The target is the two-component response regulator VirG from Tritonibacter multivorans, possibly a single domain of it.

Target sequence: MAHVLVLEDDPGLRLVFAEALRRQGDRVDAVGSCAEAIAYLRCVCPSLVVLDLKIGSELSLSVADYAALRYPQLPVLCVTGCGMFAHGELFALSPNISCVLRKPVSIQDFRSTVQHMCTTLRCAAS

Starting binder: HVSDEAFARGAAEYLAGQFAEYRREGDEEGFREFLDEYWLDLVNLGVDMSLAEFEAIVEEALAAQ

Modelled complex:
């Protein structure tokens, strides 16, 4: 069982991502703004952050930067429809970004990627 | 707790653009395969819904585009 923070401003997609992971047995906290994500990370270190790069009219780079500073070992999955960056450029946005998925991503591919990252990229907590 | 219908409706709305693309291209076989694939994905996550019920939800999402 993993503990996942999801940052996604679209409430429908936020529901879909959160529910897909919850139905496979993960604990999920889902937020719709960068401010909420940072507030969460100040108090809680999840196992993984799912990060939509575009949140409303802004980029969620502040969340990625905060996660990297506060939790250098916390993996980040970037899920984005934003065409502003080439695929390789997305990895350069934060040292914590370990995987990138472009929307539309299948529900199966999304939850399989999260499971993989949580089992193979998890911070050494043991 | 999110109901099966709410989850399926959210999935259909997320994928509506892709379903619309198949329809714009006249690719009915691609549409049908995509529909079946995502319905099975939902069923594998415990959604108790027939393919016909999911298709109706997808058609509603397409109409809202």
């Amino acid at each position: 069982m993993a503990h996942v923070l999801v940052l996604e401003d679209d409430p429908g997609l936020r529901l879909v991502f959160a529910e897909a992971l919850r139905r496979q047995g993960d604990r999920v906290d889902a937020v719709g703004s960068c401010a909420e994500a940072i507030a969460y990370l100040r108090c809680v270190c999840p196992s993984l952050v799912v990060l939509d790069l575009k949140i409303g009219s802004e980029l969620s780079l502040s969340v990625a930067d905060y996660a990297a500073l506060r939790y250098p070992q916390l993996p980040v999955l970037c899920v984005t429809g934003c065409g502003m960056f080439a695929h390789g450029e997305l990895f350069a946005l934060s040292p914590n970004i370990s995987c990138v998925l472009r929307k539309p991503v299948s529900i199966q591919d999304f939850r399989s990627t999260v499971q993989h990252m949580c089992t193979t990229l998890r911070c050494a907590a043991s | 707790h999110v109901s099966d219908e709410a989850f399926a409706r959210g999935a259909a709305e997320y994928l509506a653009g892709q379903f619309a693309e198949y329809r714009r291209e006249g690719d009915e076989e691609g549409f049908r395969e995509f529909l079946d694939e995502y319905w099975l994905d939902l069923v594998n996550l415990g959604v108790d819904m027939s393919l016909a019920e999911f298709e109706a939800i997808v058609e509603e999402a397409l109409a809202a585009q």

All structures and binding effects here are computed by a model rather than measured.

What happens if the binder takes D41V+L45V, both in its second helix?

Prediction: Binding is far weaker, and the model cannot place the variant reliably. In the starting design, D41 lies against target I107 and Q108 and hydrogen-bonds to the Q108 backbone, while L45 meets target A20, R23 and R111. Valine lacks aspartate's polar group and leucine's reach, and suits helices poorly, so either mutation could be responsible.

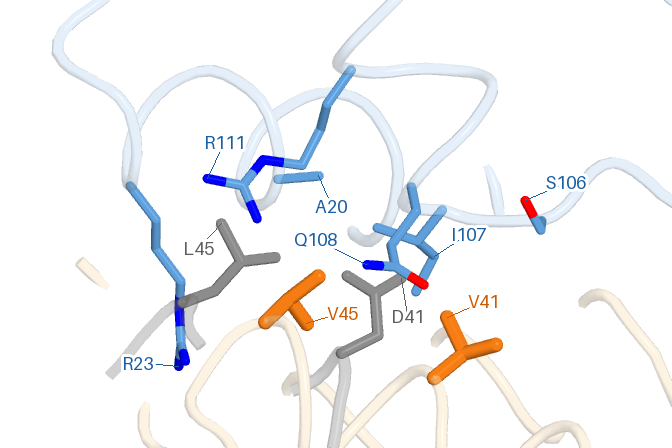
D41V+L45V near target A20, R23, I107, Q108 and R111, with old side chains gray, new ones orange and target residues blue. In every panel, a dashed line is a polar contact in that particular model; only those that persist from model to model count as bonds in the text.

How does the starting design respond to D4E+D41N?

Prediction: It ranks far lower, with no dependable pose. D4, in the first helix, forms a salt bridge with target R23. Glutamate keeps the charge but adds length, while asparagine at 41 keeps the size but drops the charge. Their effects cannot be separated.

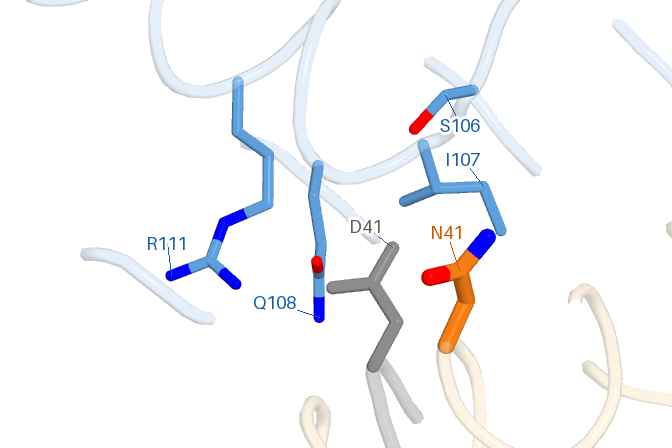
D41N beside target S106, I107, Q108 and R111.

What about L40R, in the second helix?

Prediction: The mutation is tolerated, but the starting design remains the running best. Neither leucine nor arginine keeps contact with the target, which may explain why adding a charge matters so little.

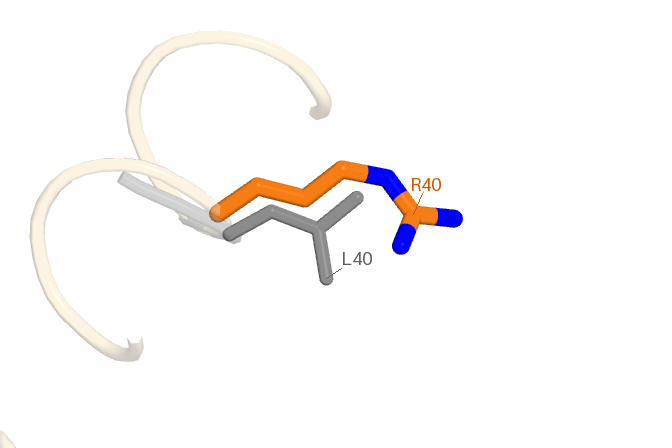
L40R, with no target residue close enough to show.

Suppose both aspartates become amides, in D4N+D41Q?

Prediction: This variant binds far more weakly, and its placement is uncertain. Neutral N4 cannot form the salt bridge to target R23, and the longer Q41 may fit poorly against the Q108 backbone. Either or both could matter.

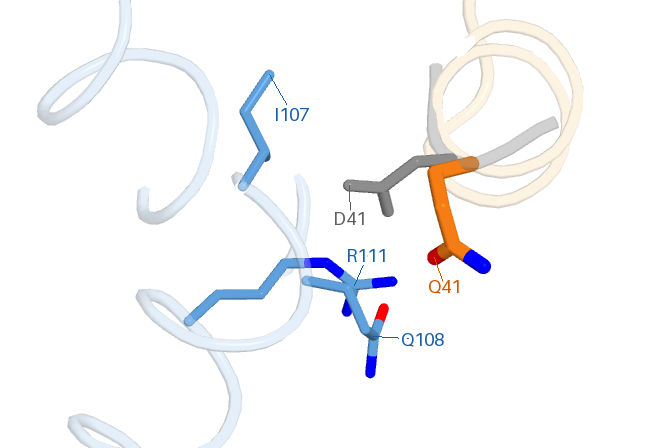
D41Q near target I107, Q108 and R111, with the variant overlaid on the earlier design's pose.

What does F7N do in the first helix?

Prediction: It is severely damaging, leaving no clear binding arrangement. F7 rests against V16, E19, A20 and R23 along a target helix. Small, polar asparagine probably cannot cover the nonpolar surface that the ring buries.

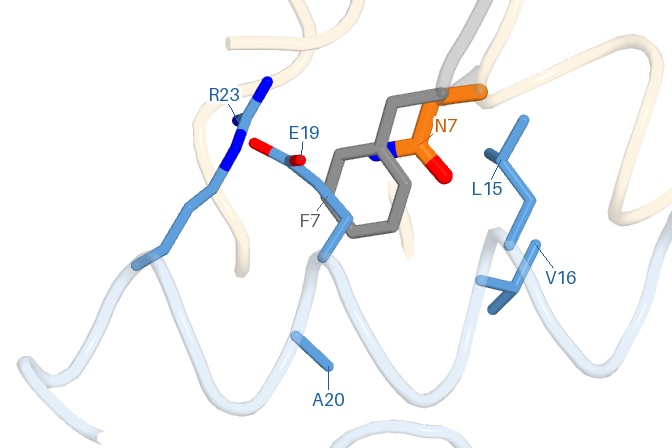
F7N beside target L15, V16, E19, A20 and R23.

And D4T on its own?

Prediction: Binding is reduced, and the pose becomes unreliable. Threonine can hydrogen-bond but has no negative charge, so losing the salt bridge to target R23 is a likely cause.

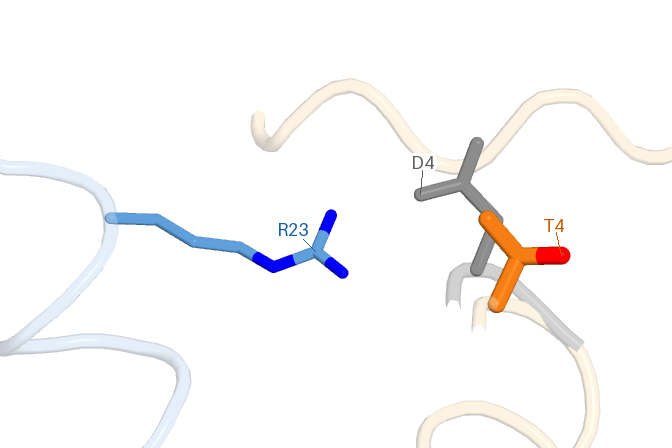
D4T beside target R23.

Where does G10M+D41N land?

Prediction: It ranks far below the running best and has no trustworthy pose. Binder G10 only grazes target V16, and methionine might crowd that spot. But D41N also appears in an earlier, much weaker variant, so G10M cannot be singled out.

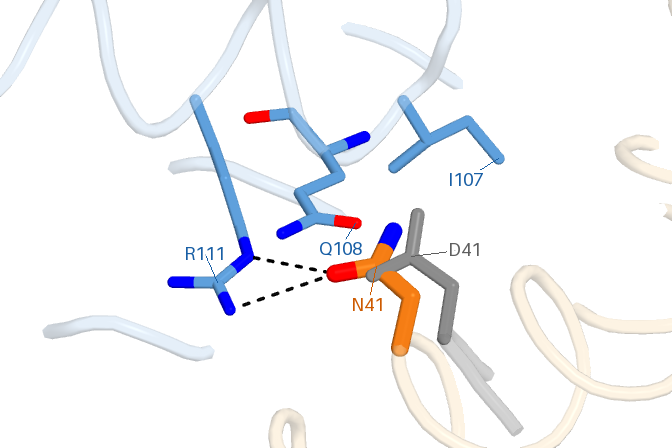
D41N near target I107, Q108 and R111.

What follows from Y22F, in the first helix?

Prediction: Binding is essentially unchanged, and the mutation is not kept. It removes a hydroxyl at a position where neither ring makes lasting contact with the target.

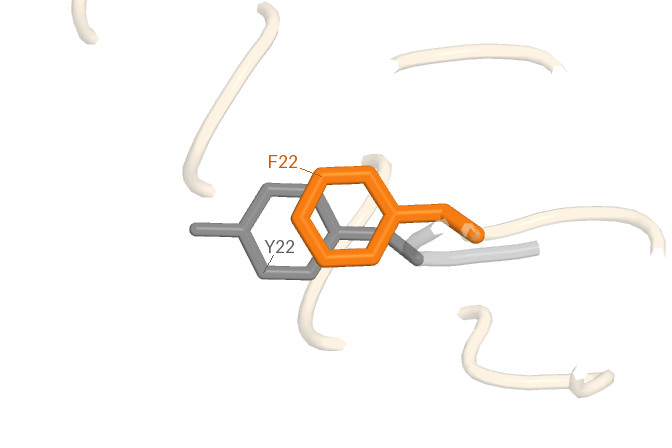
Y22F, with no target residue in drawing range.

How does D4W fare?

Prediction: The variant binds much more weakly and cannot be positioned with confidence. Tryptophan can stack against arginine, but here a bulky, neutral ring appears to be no substitute for the carboxylate facing target R23.

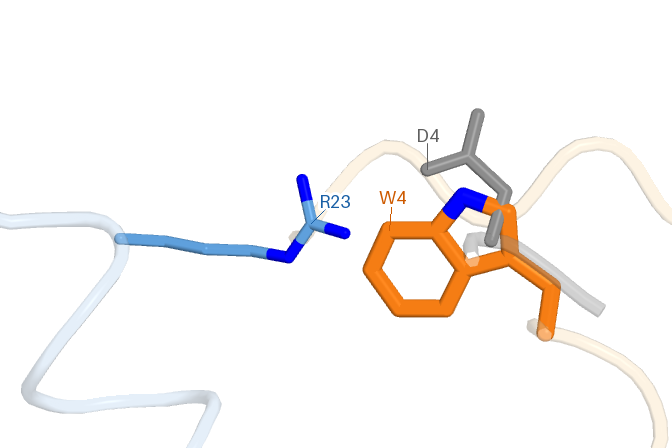
D4W next to target R23.

And a smaller side chain there, D4V?

Prediction: Binding is again far weaker, with an unresolved pose. Valine offers target R23 neither a charge nor a side-chain hydrogen bond. Small and large neutral replacements all lose ground, which points to the salt bridge.

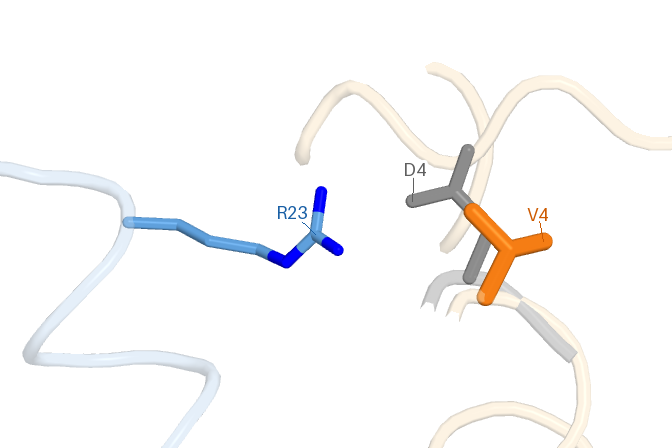
D4V alongside target R23.

What happens with E28L+L40R, both in the second helix?

Prediction: Binding is far stronger, and this variant becomes the running best. Neither position holds contact with the target before or after, yet the interface shifts. Binder H1 now meets target R22, V2 makes a backbone hydrogen bond to E19, and F34 settles against P104. Binder Y14 loses its contact with P104 and its bond to the V105 backbone, and Y38 loses its bond to the S106 backbone.

Since L40R alone changes little, the gain seems to need E28L, by itself or in combination. Leucine might steady the binder's fold, but the contacts do not establish a cause.

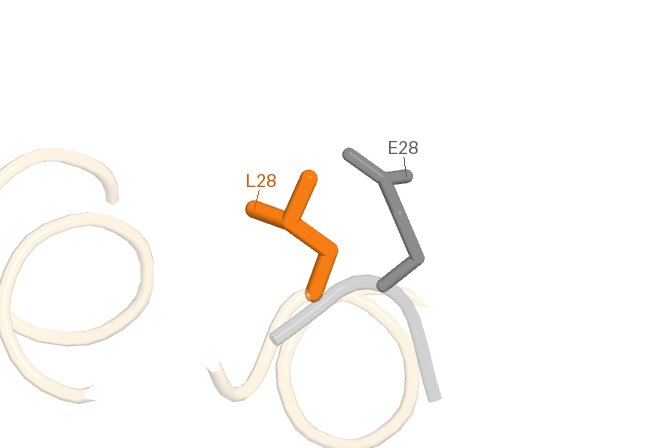
E28L, with the old binder overlaid on the new pose and no target residue near enough to show.

On that background, what does Q18E do in the first helix?

Prediction: It is advantageous and joins E28L+L40R in the running best. Q18 only brushes target P104, whereas E18 packs against it, and binder Y14 regains its hydrogen bond to the V105 backbone. The negative charge may suit nearby target K103, although no salt bridge is seen.

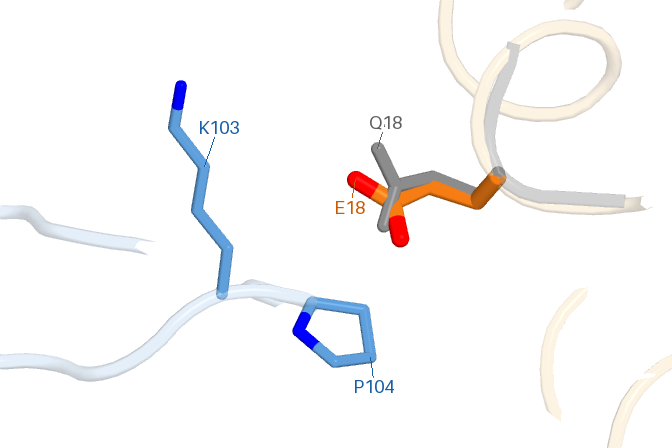
Q18E beside target K103 and P104.

What if two second-helix leucines become aromatic, in L42F+L45F?

Prediction: Binding is weaker, so the leucines stay. F42 keeps the contact with target I107. F45 still meets A20, R23 and R111 and adds I107, but the backbone hydrogen bond to R23 disappears. Although binder F7 and D41 gain contacts, E18 leaves target P104 and F34 leaves V105 and S106. The extra bulk may nudge the binder away from that loop.

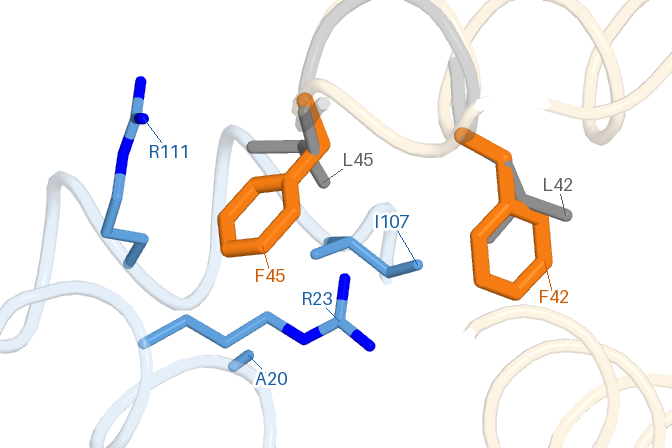
L42F+L45F near target A20, R23, I107 and R111, with the old binder overlaid on the new pose.

How does E13D+N44D compare?

Prediction: It ranks about level and is not carried forward. Either acid at binder position 13, in the first helix, only skims target G12. Position 44, in the second, has no persistent contact before or after, so there seems little to disturb.

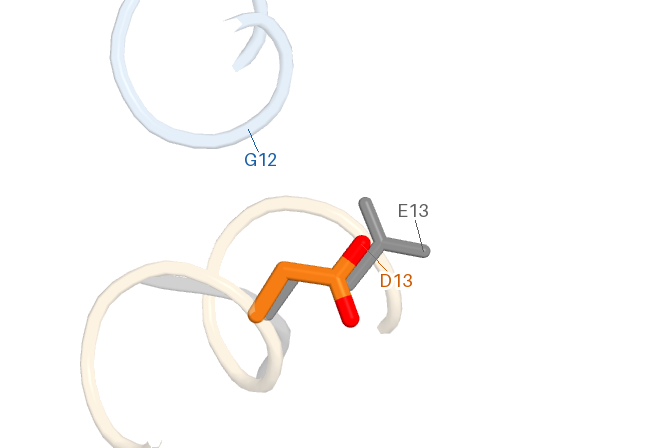
E13D near target G12.

What comes of A6T+Y38Q, in the first and second helices respectively?

Prediction: Binding hardly changes, and the running best stands. T6 rests on target L15, which alanine only grazes. Y38 hydrogen-bonds to the target's V105 backbone and lies against S106 and I107, whereas Q38 just brushes S106. Elsewhere, binder D41 gains a salt bridge to R111 and Y14 adds packing on F17 and V105, while V2 and F34 give up contacts. These gains and losses may cancel.

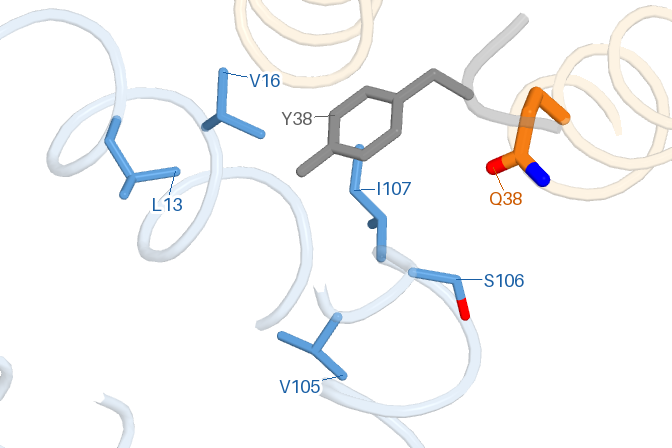
Y38Q among target L13, V16, V105, S106 and I107.

And with a different partner, in E21N+Y38Q?

Prediction: The pair is tolerated, though not adopted. Binder position 21, in the first helix, makes no sustained contact as either residue. Q38 now lies against target S106 and hydrogen-bonds to the I107 backbone. Both glutamine variants hold their rank, suggesting that the ring at 38 is dispensable.

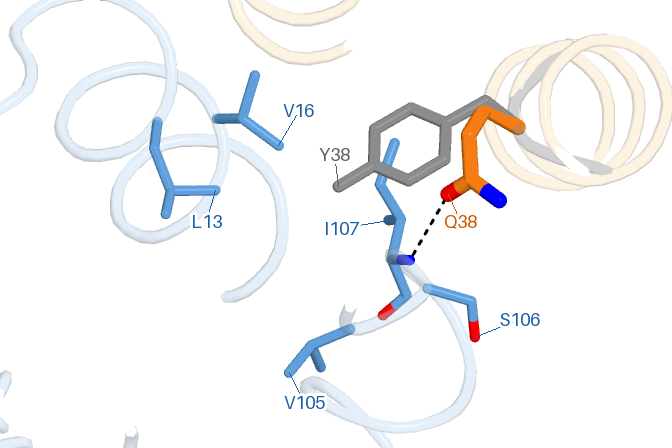
Y38Q near target V105, S106 and I107.

What does A52E do in the third helix?

Prediction: The variant ranks far lower. Neither side chain has steady contact with the target. Binder V2 loses its backbone bond to E19 and F34 leaves V105 and S106, while V2 gains packing on L15 and Y14 on P104. Glutamate might disturb the binder's own helix packing, but the contacts leave so large a drop unexplained.

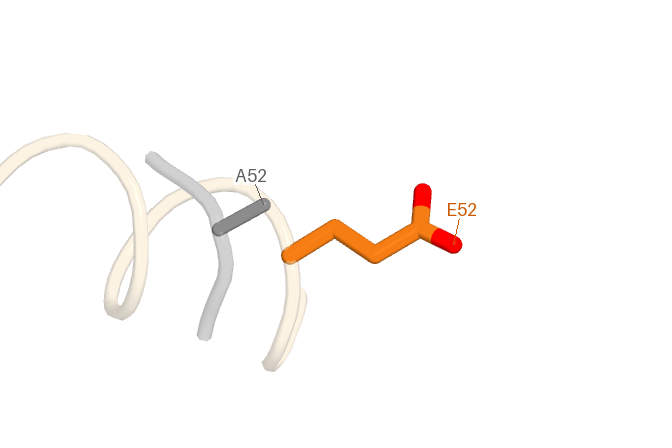
A52E, with no target residue close enough to draw.

The best design overall carries Q18E+E28L+L40R. It is predicted to bind far more tightly than the starting design, with a confidently modelled interface.

Final binder: HVSDEAFARGAAEYLAGEFAEYRREGDLEGFREFLDEYWRDLVNLGVDMSLAEFEAIVEEALAAQ

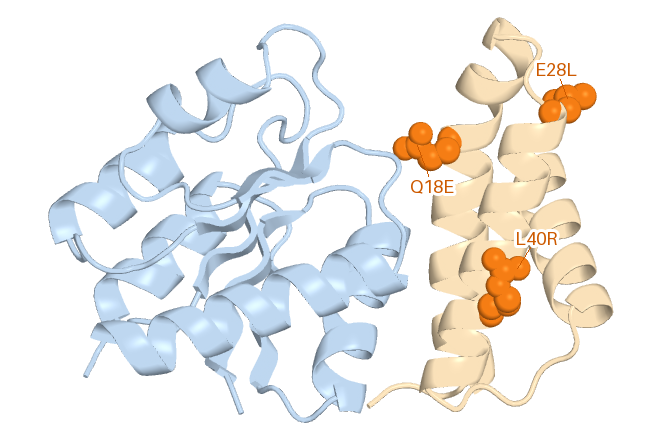
The final complex, with the target pale blue, the binder pale orange and side chains that differ from the start as orange spheres.

So what does this target want? Along its helix from V16 to R23, the predictions favor an aspartate at binder position 4 to pair with R23, and a large nonpolar side chain such as F7 over V16 and A20. Along the target's P104 to Q108 stretch, they favor glutamate at binder position 18, with Y14 and F34 also engaging the loop, though those aromatics are not varied. Position 38 accepts tyrosine or glutamine.

Binder D41, bonded to the target backbone at I107 and Q108, is best retained along with L42 and L45, although the evidence comes only from paired mutations. Away from the interface, the predictions favor L28 together with R40, and alanine over glutamate at 52. They discourage neutral residues at 4, a small polar residue at 7, and phenylalanines at both 42 and 45.